A nanobody against a Pseudomonas HNH endonuclease family protein

The starting design was this nanobody: QVQLVESGGGLVQAGGSLRLSCAASGFTDPIVNMAWYRQAPGKEREWVAAINTKYDIIRYADSVKGRFTISRDNAKNTVYLQMNSLKPEDTAVYYCNVNVLLDDPTLEQYWGQGTQVTVSA

Its target was an HNH endonuclease family protein from an unclassified Pseudomonas, or possibly one domain of it: MEHIAPSTEPAARPHGYGTYDETFKGEYLNCLGNYLLLSKPHNCAVGNIPFSEKLATYKHTFQQREIATFVSAGGLWDRDAIQVRHDKIVAALMAEL

A model of the two together, with the target as the first chain:
Amino acid sequence: MEHIAPSTEPAARPHGYGTYDETFKGEYLNCLGNYLLLSKPHNCAVGNIPFSEKLATYKHTFQQREIATFVSAGGLWDRDAIQVRHDKIVAALMAEL
Amino acid sequence: QVQLVESGGGLVQAGGSLRLSCAASGFTDPIVNMAWYRQAPGKEREWVAAINTKYDIIRYADSVKGRFTISRDNAKNTVYLQMNSLKPEDTAVYYCNVNVLLDDPTLEQYWGQGTQVTVSA
Repeated sequence: MEHIAPSTEPAARPHGYGTYDETFKGEYLNCLGNYLLLSKPHNCAVGNIPFSEKLATYKHTFQQREIATFVSAGGLWDRDAIQVRHDKIVAALMAEL
Repeated sequence: QVQLVESGGGLVQAGGSLRLSCAASGFTDPIVNMAWYRQAPGKEREWVAAINTKYDIIRYADSVKGRFTISRDNAKNTVYLQMNSLKPEDTAVYYCNVNVLLDDPTLEQYWGQGTQVTVSA
């Protein structure tokens, strides 16, 4: 399980994620919209890097290739992108009932 | 050759309306996000509104909610910004922005030249 926006804000600027304020850290980093299932070696290799570099690794599964379609304005993986993906995942889970 | 061409700017009195258009042409890779930004003199460029082209999800900056409406042509090549109840603080150059997804999954941004909106008191 990977955090798309990493739990620790990357040092690089711009890093391509949103503002790491209390709302972002408390409500967005640890929700379904920010989680991606990766292989164990992939998880260890990707880590705390800018979004553009992380996106370049998202090539294999449908879920990985879909990440770019959820970006917000400016191509960011911010709280708006996370919310859009979260809502889509929840809607898909609810349709399974 | 890719192009973004904004139009619809001008001079208007406070309380008036304008409709901006941005026509996108020549793109061979998918556009995933279309947006409007604005920049007032001496200020940083700020985001105004955006539409996600896959799911048609719309977001607005708080300063324009309820006054501005973003929409997209059914042909998906043109985005609009309907600006109502205009205020002097809306005076800015308005820029069209698109995010394009390339095959080696990278995002590339394109910007229009901008169109001036001036709102007189």

All structures and binding outcomes here were predicted, not measured. Numbering runs sequentially along each chain, without an antibody scheme.

The nanobody lay across several target helices and a loop spanning V71 to G75. Its V32 (CDR1) and N52, K54 and Y55 (CDR2) gathered around target E66, T69 and F70, while its I57 met target V84. In CDR3, L101 rested on target A68, P105 and L107 shared target L55, and D104 formed a salt bridge with target K59. Binder Y37, W47, N99 and Q109 engaged the loop.

1. In this binder, P105→I in CDR3 was predicted to reduce binding. Proline had nestled against target L55, A56 and K59, whereas isoleucine only grazed them. The compact ring probably suited both this surface and the bend of CDR3.

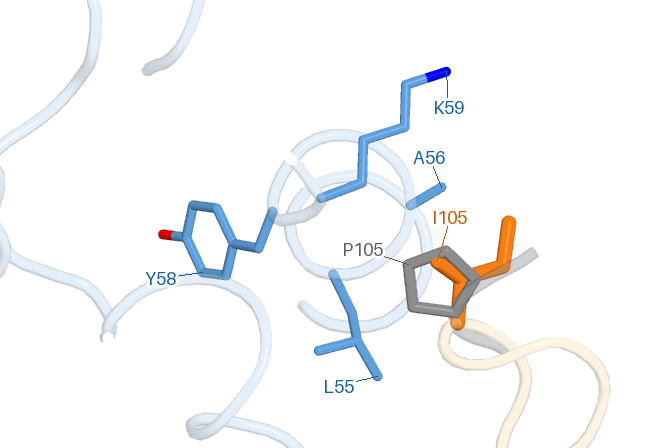
P105→I is shown with the old side chain gray, the new one orange, and target L55, A56, Y58 and K59 blue. Throughout, dashed lines are the polar contacts of just the one model drawn; some don't hold up in repeat predictions, and the text doesn't count them.

2. From what the model said, L107→F in CDR3 likely diminished binding. Leucine had fitted among target L55, V71 and G75, but the variant could not be placed reliably. A rigid aromatic ring may have been too bulky there.

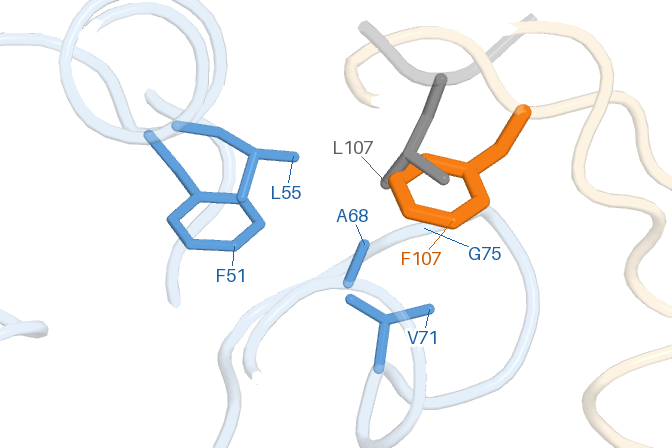
L107→F is shown with target F51, L55, A68, V71 and G75.

3. As for L107→Q, the binder ended up binding far worse in the prediction. No dependable arrangement emerged. Glutamine would have brought a polar amide against target L55 and V71, whose side chains offer no hydrogen bonds.

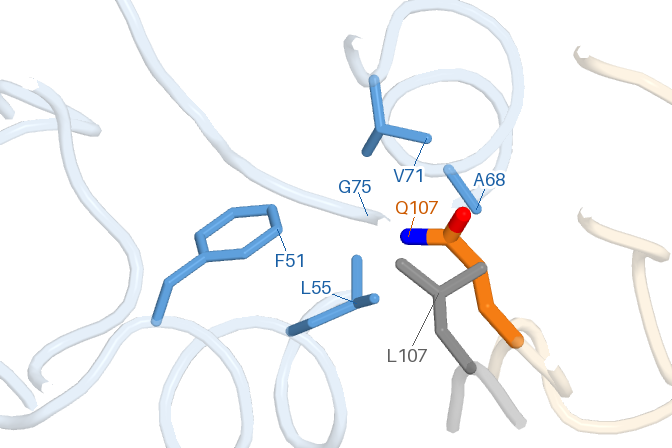
L107→Q appears beside target F51, L55, A68, V71 and G75.

4. When P105→G was introduced, binding was predicted to weaken. Of proline's contacts, glycine kept only a faint touch on target L55, although binder A50 newly met target A73. Lost packing and a looser backbone were plausible costs.

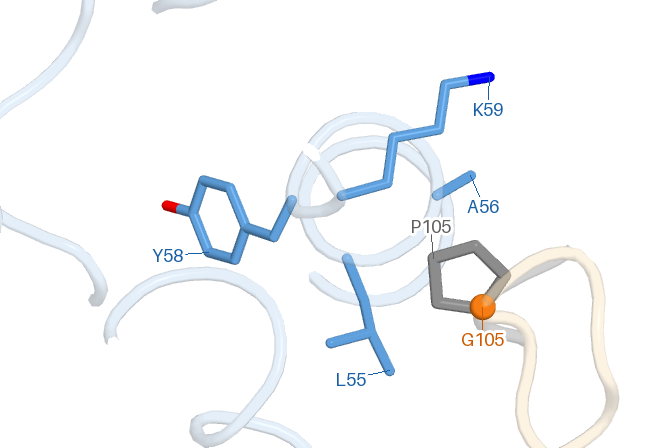
P105→G is drawn with target L55, A56, Y58 and K59.

5. In this binder, N99→H in CDR3 did not appreciably alter predicted binding, and it was not kept. Asparagine had rested on target G74 and hydrogen-bonded to the G75 backbone. Histidine packed against and bonded to both glycines, but binder Q109 lost its packing on G74, perhaps cancelling the gain.

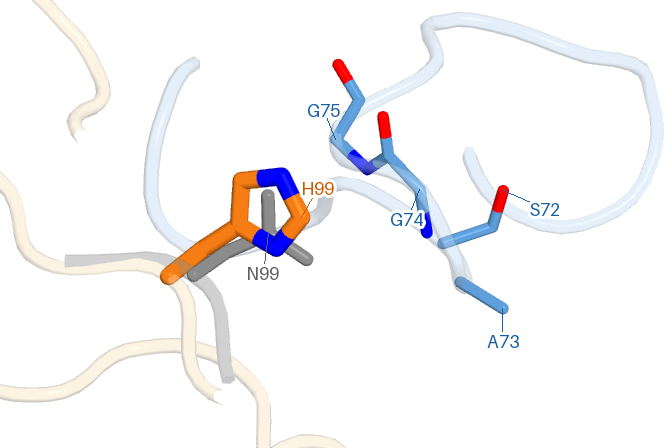
N99→H is shown beside target S72 through G75.

6. According to the model, R59→H in CDR2 likely diminished binding. Arginine had only skimmed target D80, Q83 and V84. Histidine settled against D80, and binder N33 gained a hydrogen bond to the target S72 backbone, but binder P105 lost its packing on target L55. Losing positive charge near the aspartate may have mattered.

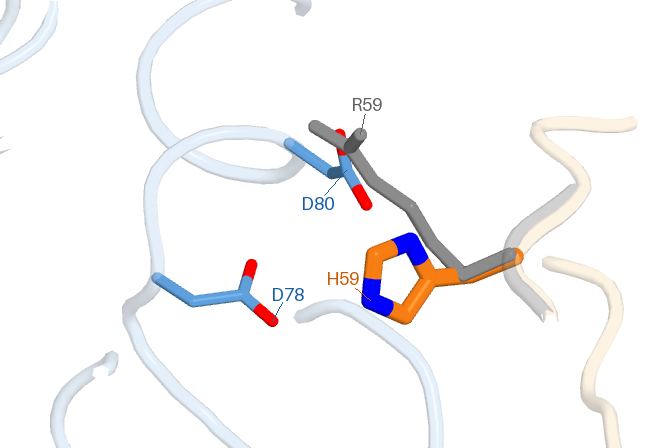
R59→H appears near target D78 and D80, with the old binder overlaid on the new pose.

7. As for N33→A in CDR1, the binder ended up with worse predicted binding. Asparagine had only brushed target V71, S72 and A73, yet the variant's placement was uncertain. Those faint contacts did not readily explain the loss.

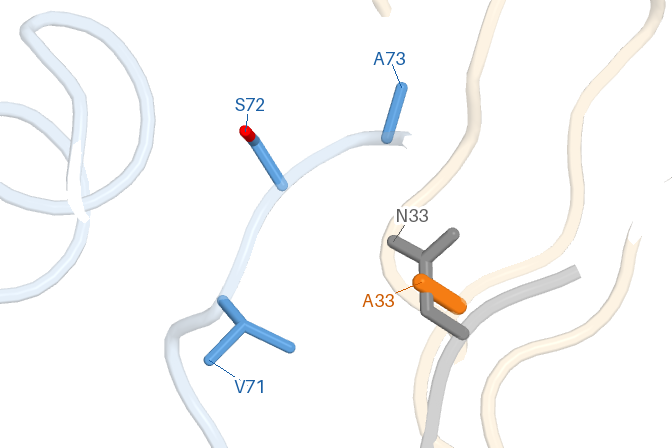
N33→A is drawn with target V71, S72 and A73.

8. With I57→L introduced into CDR2, binding was expected to stay about the same, and isoleucine was retained. Both side chains lay against target V84, which apparently accepted either hydrophobic shape.

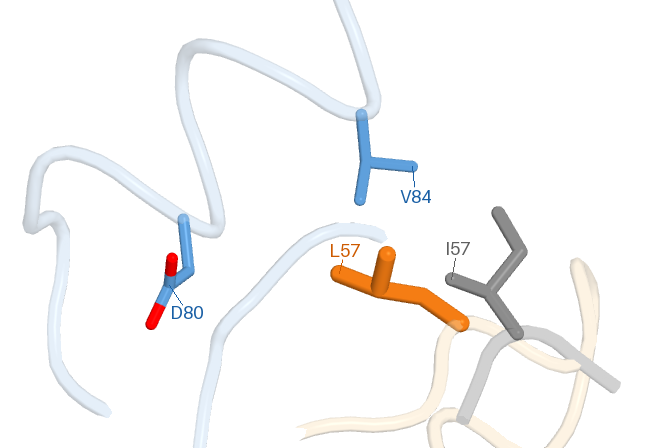
I57→L is shown with target D80 and V84.

9. In this binder, N33→F sharply reduced predicted binding. The model found no convincing way to seat the variant. A large nonpolar ring may have crowded target V71 to A73, where asparagine had offered a modest polar group.

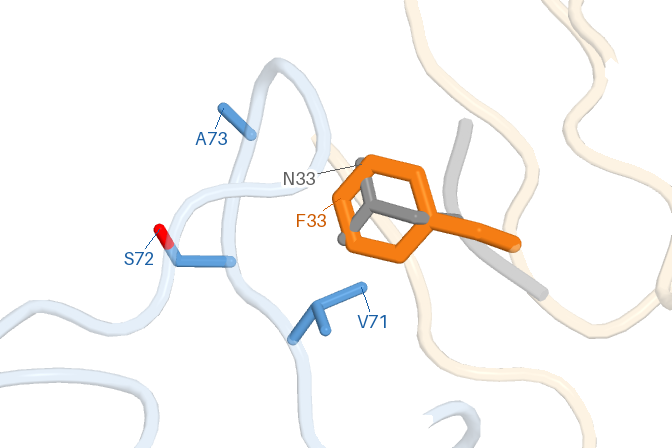
N33→F appears beside target V71, S72 and A73.

10. From what the model said, R59→L likely diminished binding greatly. Arginine had lain loosely near target D80, Q83 and V84, while leucine's contacts could not be assigned. As with histidine, the result suggested a preference for a long, positive side chain near D80.

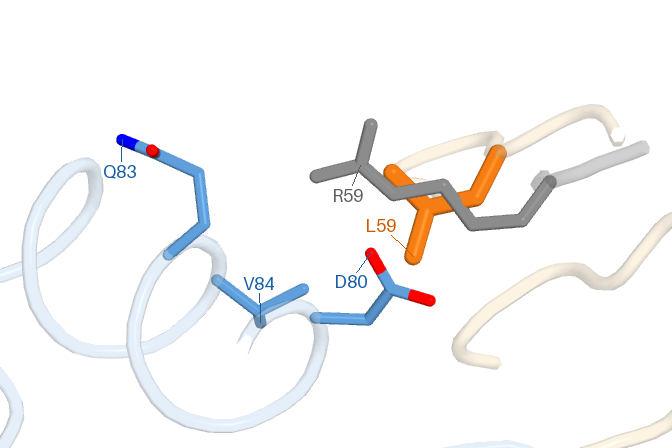
R59→L is drawn with target D80, Q83 and V84.

11. As for N33→I, the modelled binder ended up binding far worse, with no trustworthy placement. Isoleucine is close to asparagine in size but cannot hydrogen-bond through its side chain, so polarity seemed to matter beside target V71 to A73.

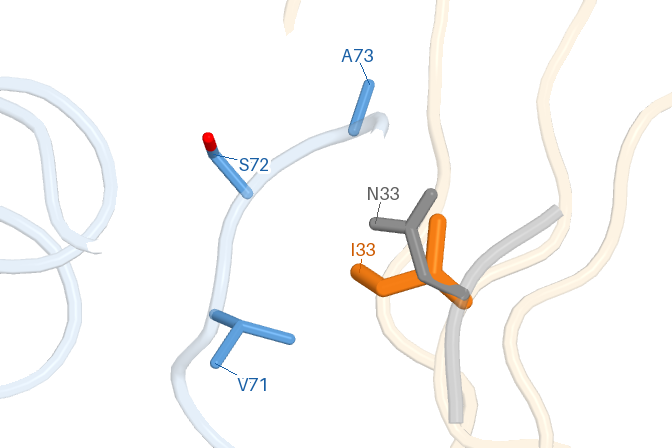
N33→I is shown with target V71, S72 and A73.

12. When N99→D was introduced, binding was predicted to improve, and this variant became the best design so far. Aspartate kept asparagine's packing on target G74 and its hydrogen bond to the G75 backbone, and added a bond to the G74 backbone. A carboxylate is a good acceptor for exposed backbone NH groups, which may explain why it helped where histidine had not. Nearby, binder N33 gained a bond to the target S72 backbone and packing on A73. In exchange, binder Y37 lost its bond to target G74, and binder W47 and P105 eased off target A73 and L55, respectively.

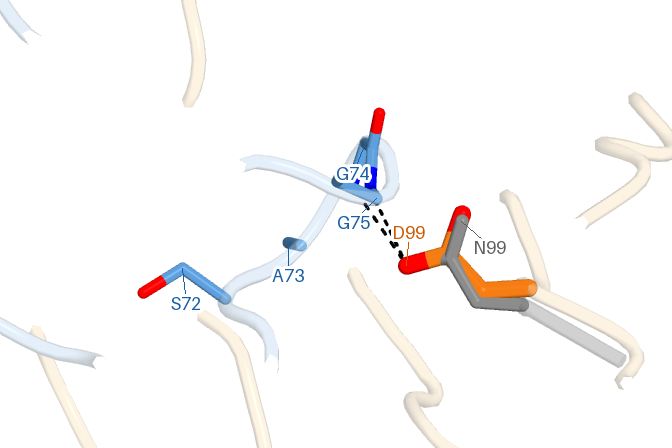
N99→D appears beside target S72 through G75.

13. In this binder, now carrying D99, A35→M in CDR1 greatly reduced predicted binding. Alanine had just reached target A73, and the variant could not be positioned with confidence. There was probably too little room for methionine.

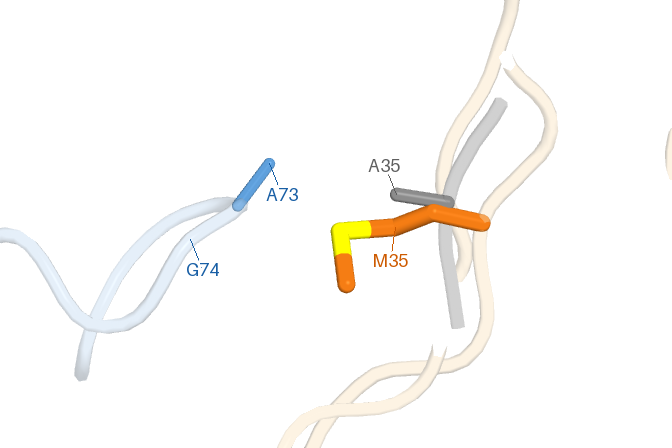
A35→M is drawn with target A73 and G74.

14. By the model's account, L107→S likely diminished binding severely and left the geometry unresolved. Small, polar serine presumably could not replace leucine's packing against target L55, V71 and G75.

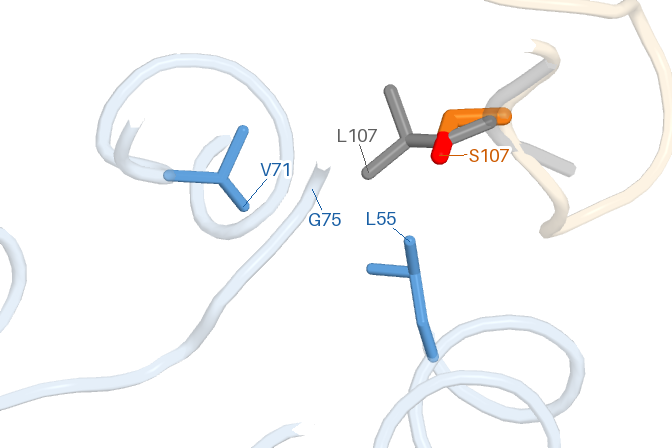
L107→S is overlaid on the earlier design's pose, with target L55, V71 and G75.

15. As for N97→I in CDR3, the binder ended up with far worse computed binding. Asparagine had made only glancing contact with target G74, and the variant had no reliable placement. The contacts left the cause open, though a branched, nonpolar group may have suited the loop backbone poorly.

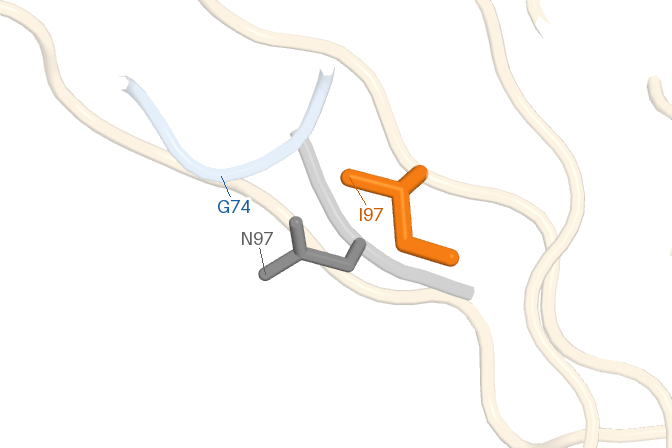
N97→I is shown with target G74.

16. With L107→A introduced, binding was expected to weaken greatly. The complex was too uncertain to interpret, but alanine was probably too short to span target L55, V71 and G75 as leucine had. Being nonpolar did not appear sufficient.

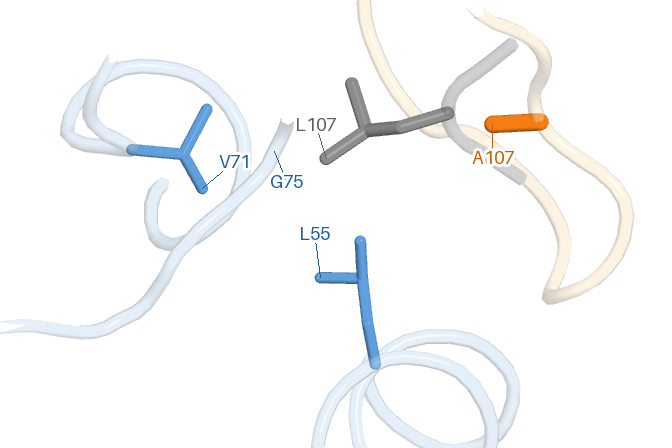
L107→A is superposed on the earlier design's pose, beside target L55, V71 and G75.

17. In this binder, K54→I in CDR2 boosted predicted binding, and it joined D99 in the best design so far. Lysine had formed a salt bridge with target E66 in the starting design, but in the D99 design it only leaned on target T69. Isoleucine kept that contact, perhaps covering the threonine's methyl group without the cost of partly burying an unpaired charge.

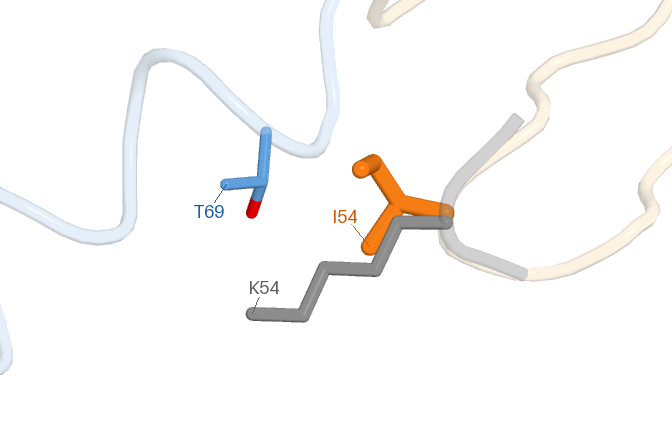
K54→I is drawn with target T69.

18. From what the model said, N33→L likely diminished binding greatly. In the best design so far, N33 hydrogen-bonded to the backbone of target V71 and S72 and lay against A73. The variant's placement was unreliable, but leucine's side chain could not make such bonds, a lack shared by every replacement tried here.

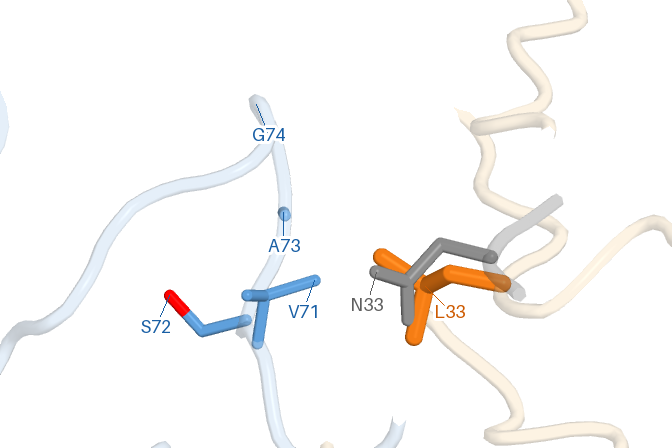
N33→L appears beside target V71 through G74.

The best design overall carried N99→D and K54→I: QVQLVESGGGLVQAGGSLRLSCAASGFTDPIVNMAWYRQAPGKEREWVAAINTIYDIIRYADSVKGRFTISRDNAKNTVYLQMNSLKPEDTAVYYCNVDVLLDDPTLEQYWGQGTQVTVSA

It was predicted to bind far better than the starting design, and its interface was modelled with moderate confidence.

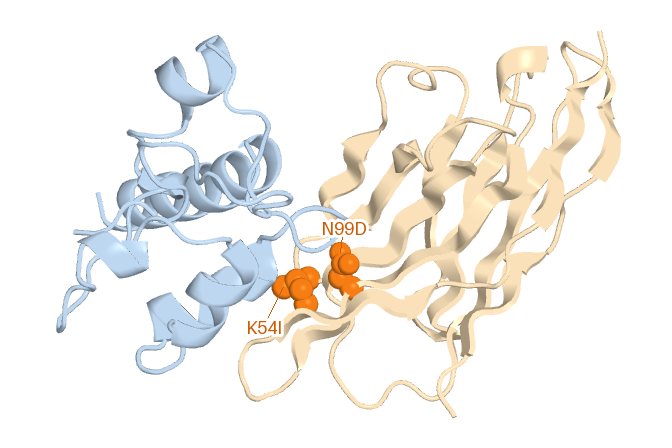
The whole final complex is shown with the target pale blue, the binder pale orange, and the changed side chains, I54 and D99, as orange spheres.

The predictions favored polar partners for the backbone of the target's V71 to G75 loop: aspartate at binder position 99 and asparagine at 33, with asparagine at 97 and a small alanine at 35 close by. Against the helices, they favored closely fitted nonpolar side chains: leucine at 107 by target L55 and V71, proline at 105 by target L55, A56 and K59, isoleucine at 54 on target T69, and isoleucine or leucine at 57 on target V84. Arginine was preferred at binder position 59, where it ultimately formed a salt bridge with target D80. Binder V32, N52, Y55, L101, D103 and Q109 also lined the final interface but were never varied.

The predictions disfavored nonpolar replacements for the binder's asparagines beside the loop, added bulk at 35, and loss of the proline at 105 or the charge at 59. At 107, smaller, polar and aromatic side chains all fared worse. Light contact in a modelled structure was no sign that a position could be changed freely.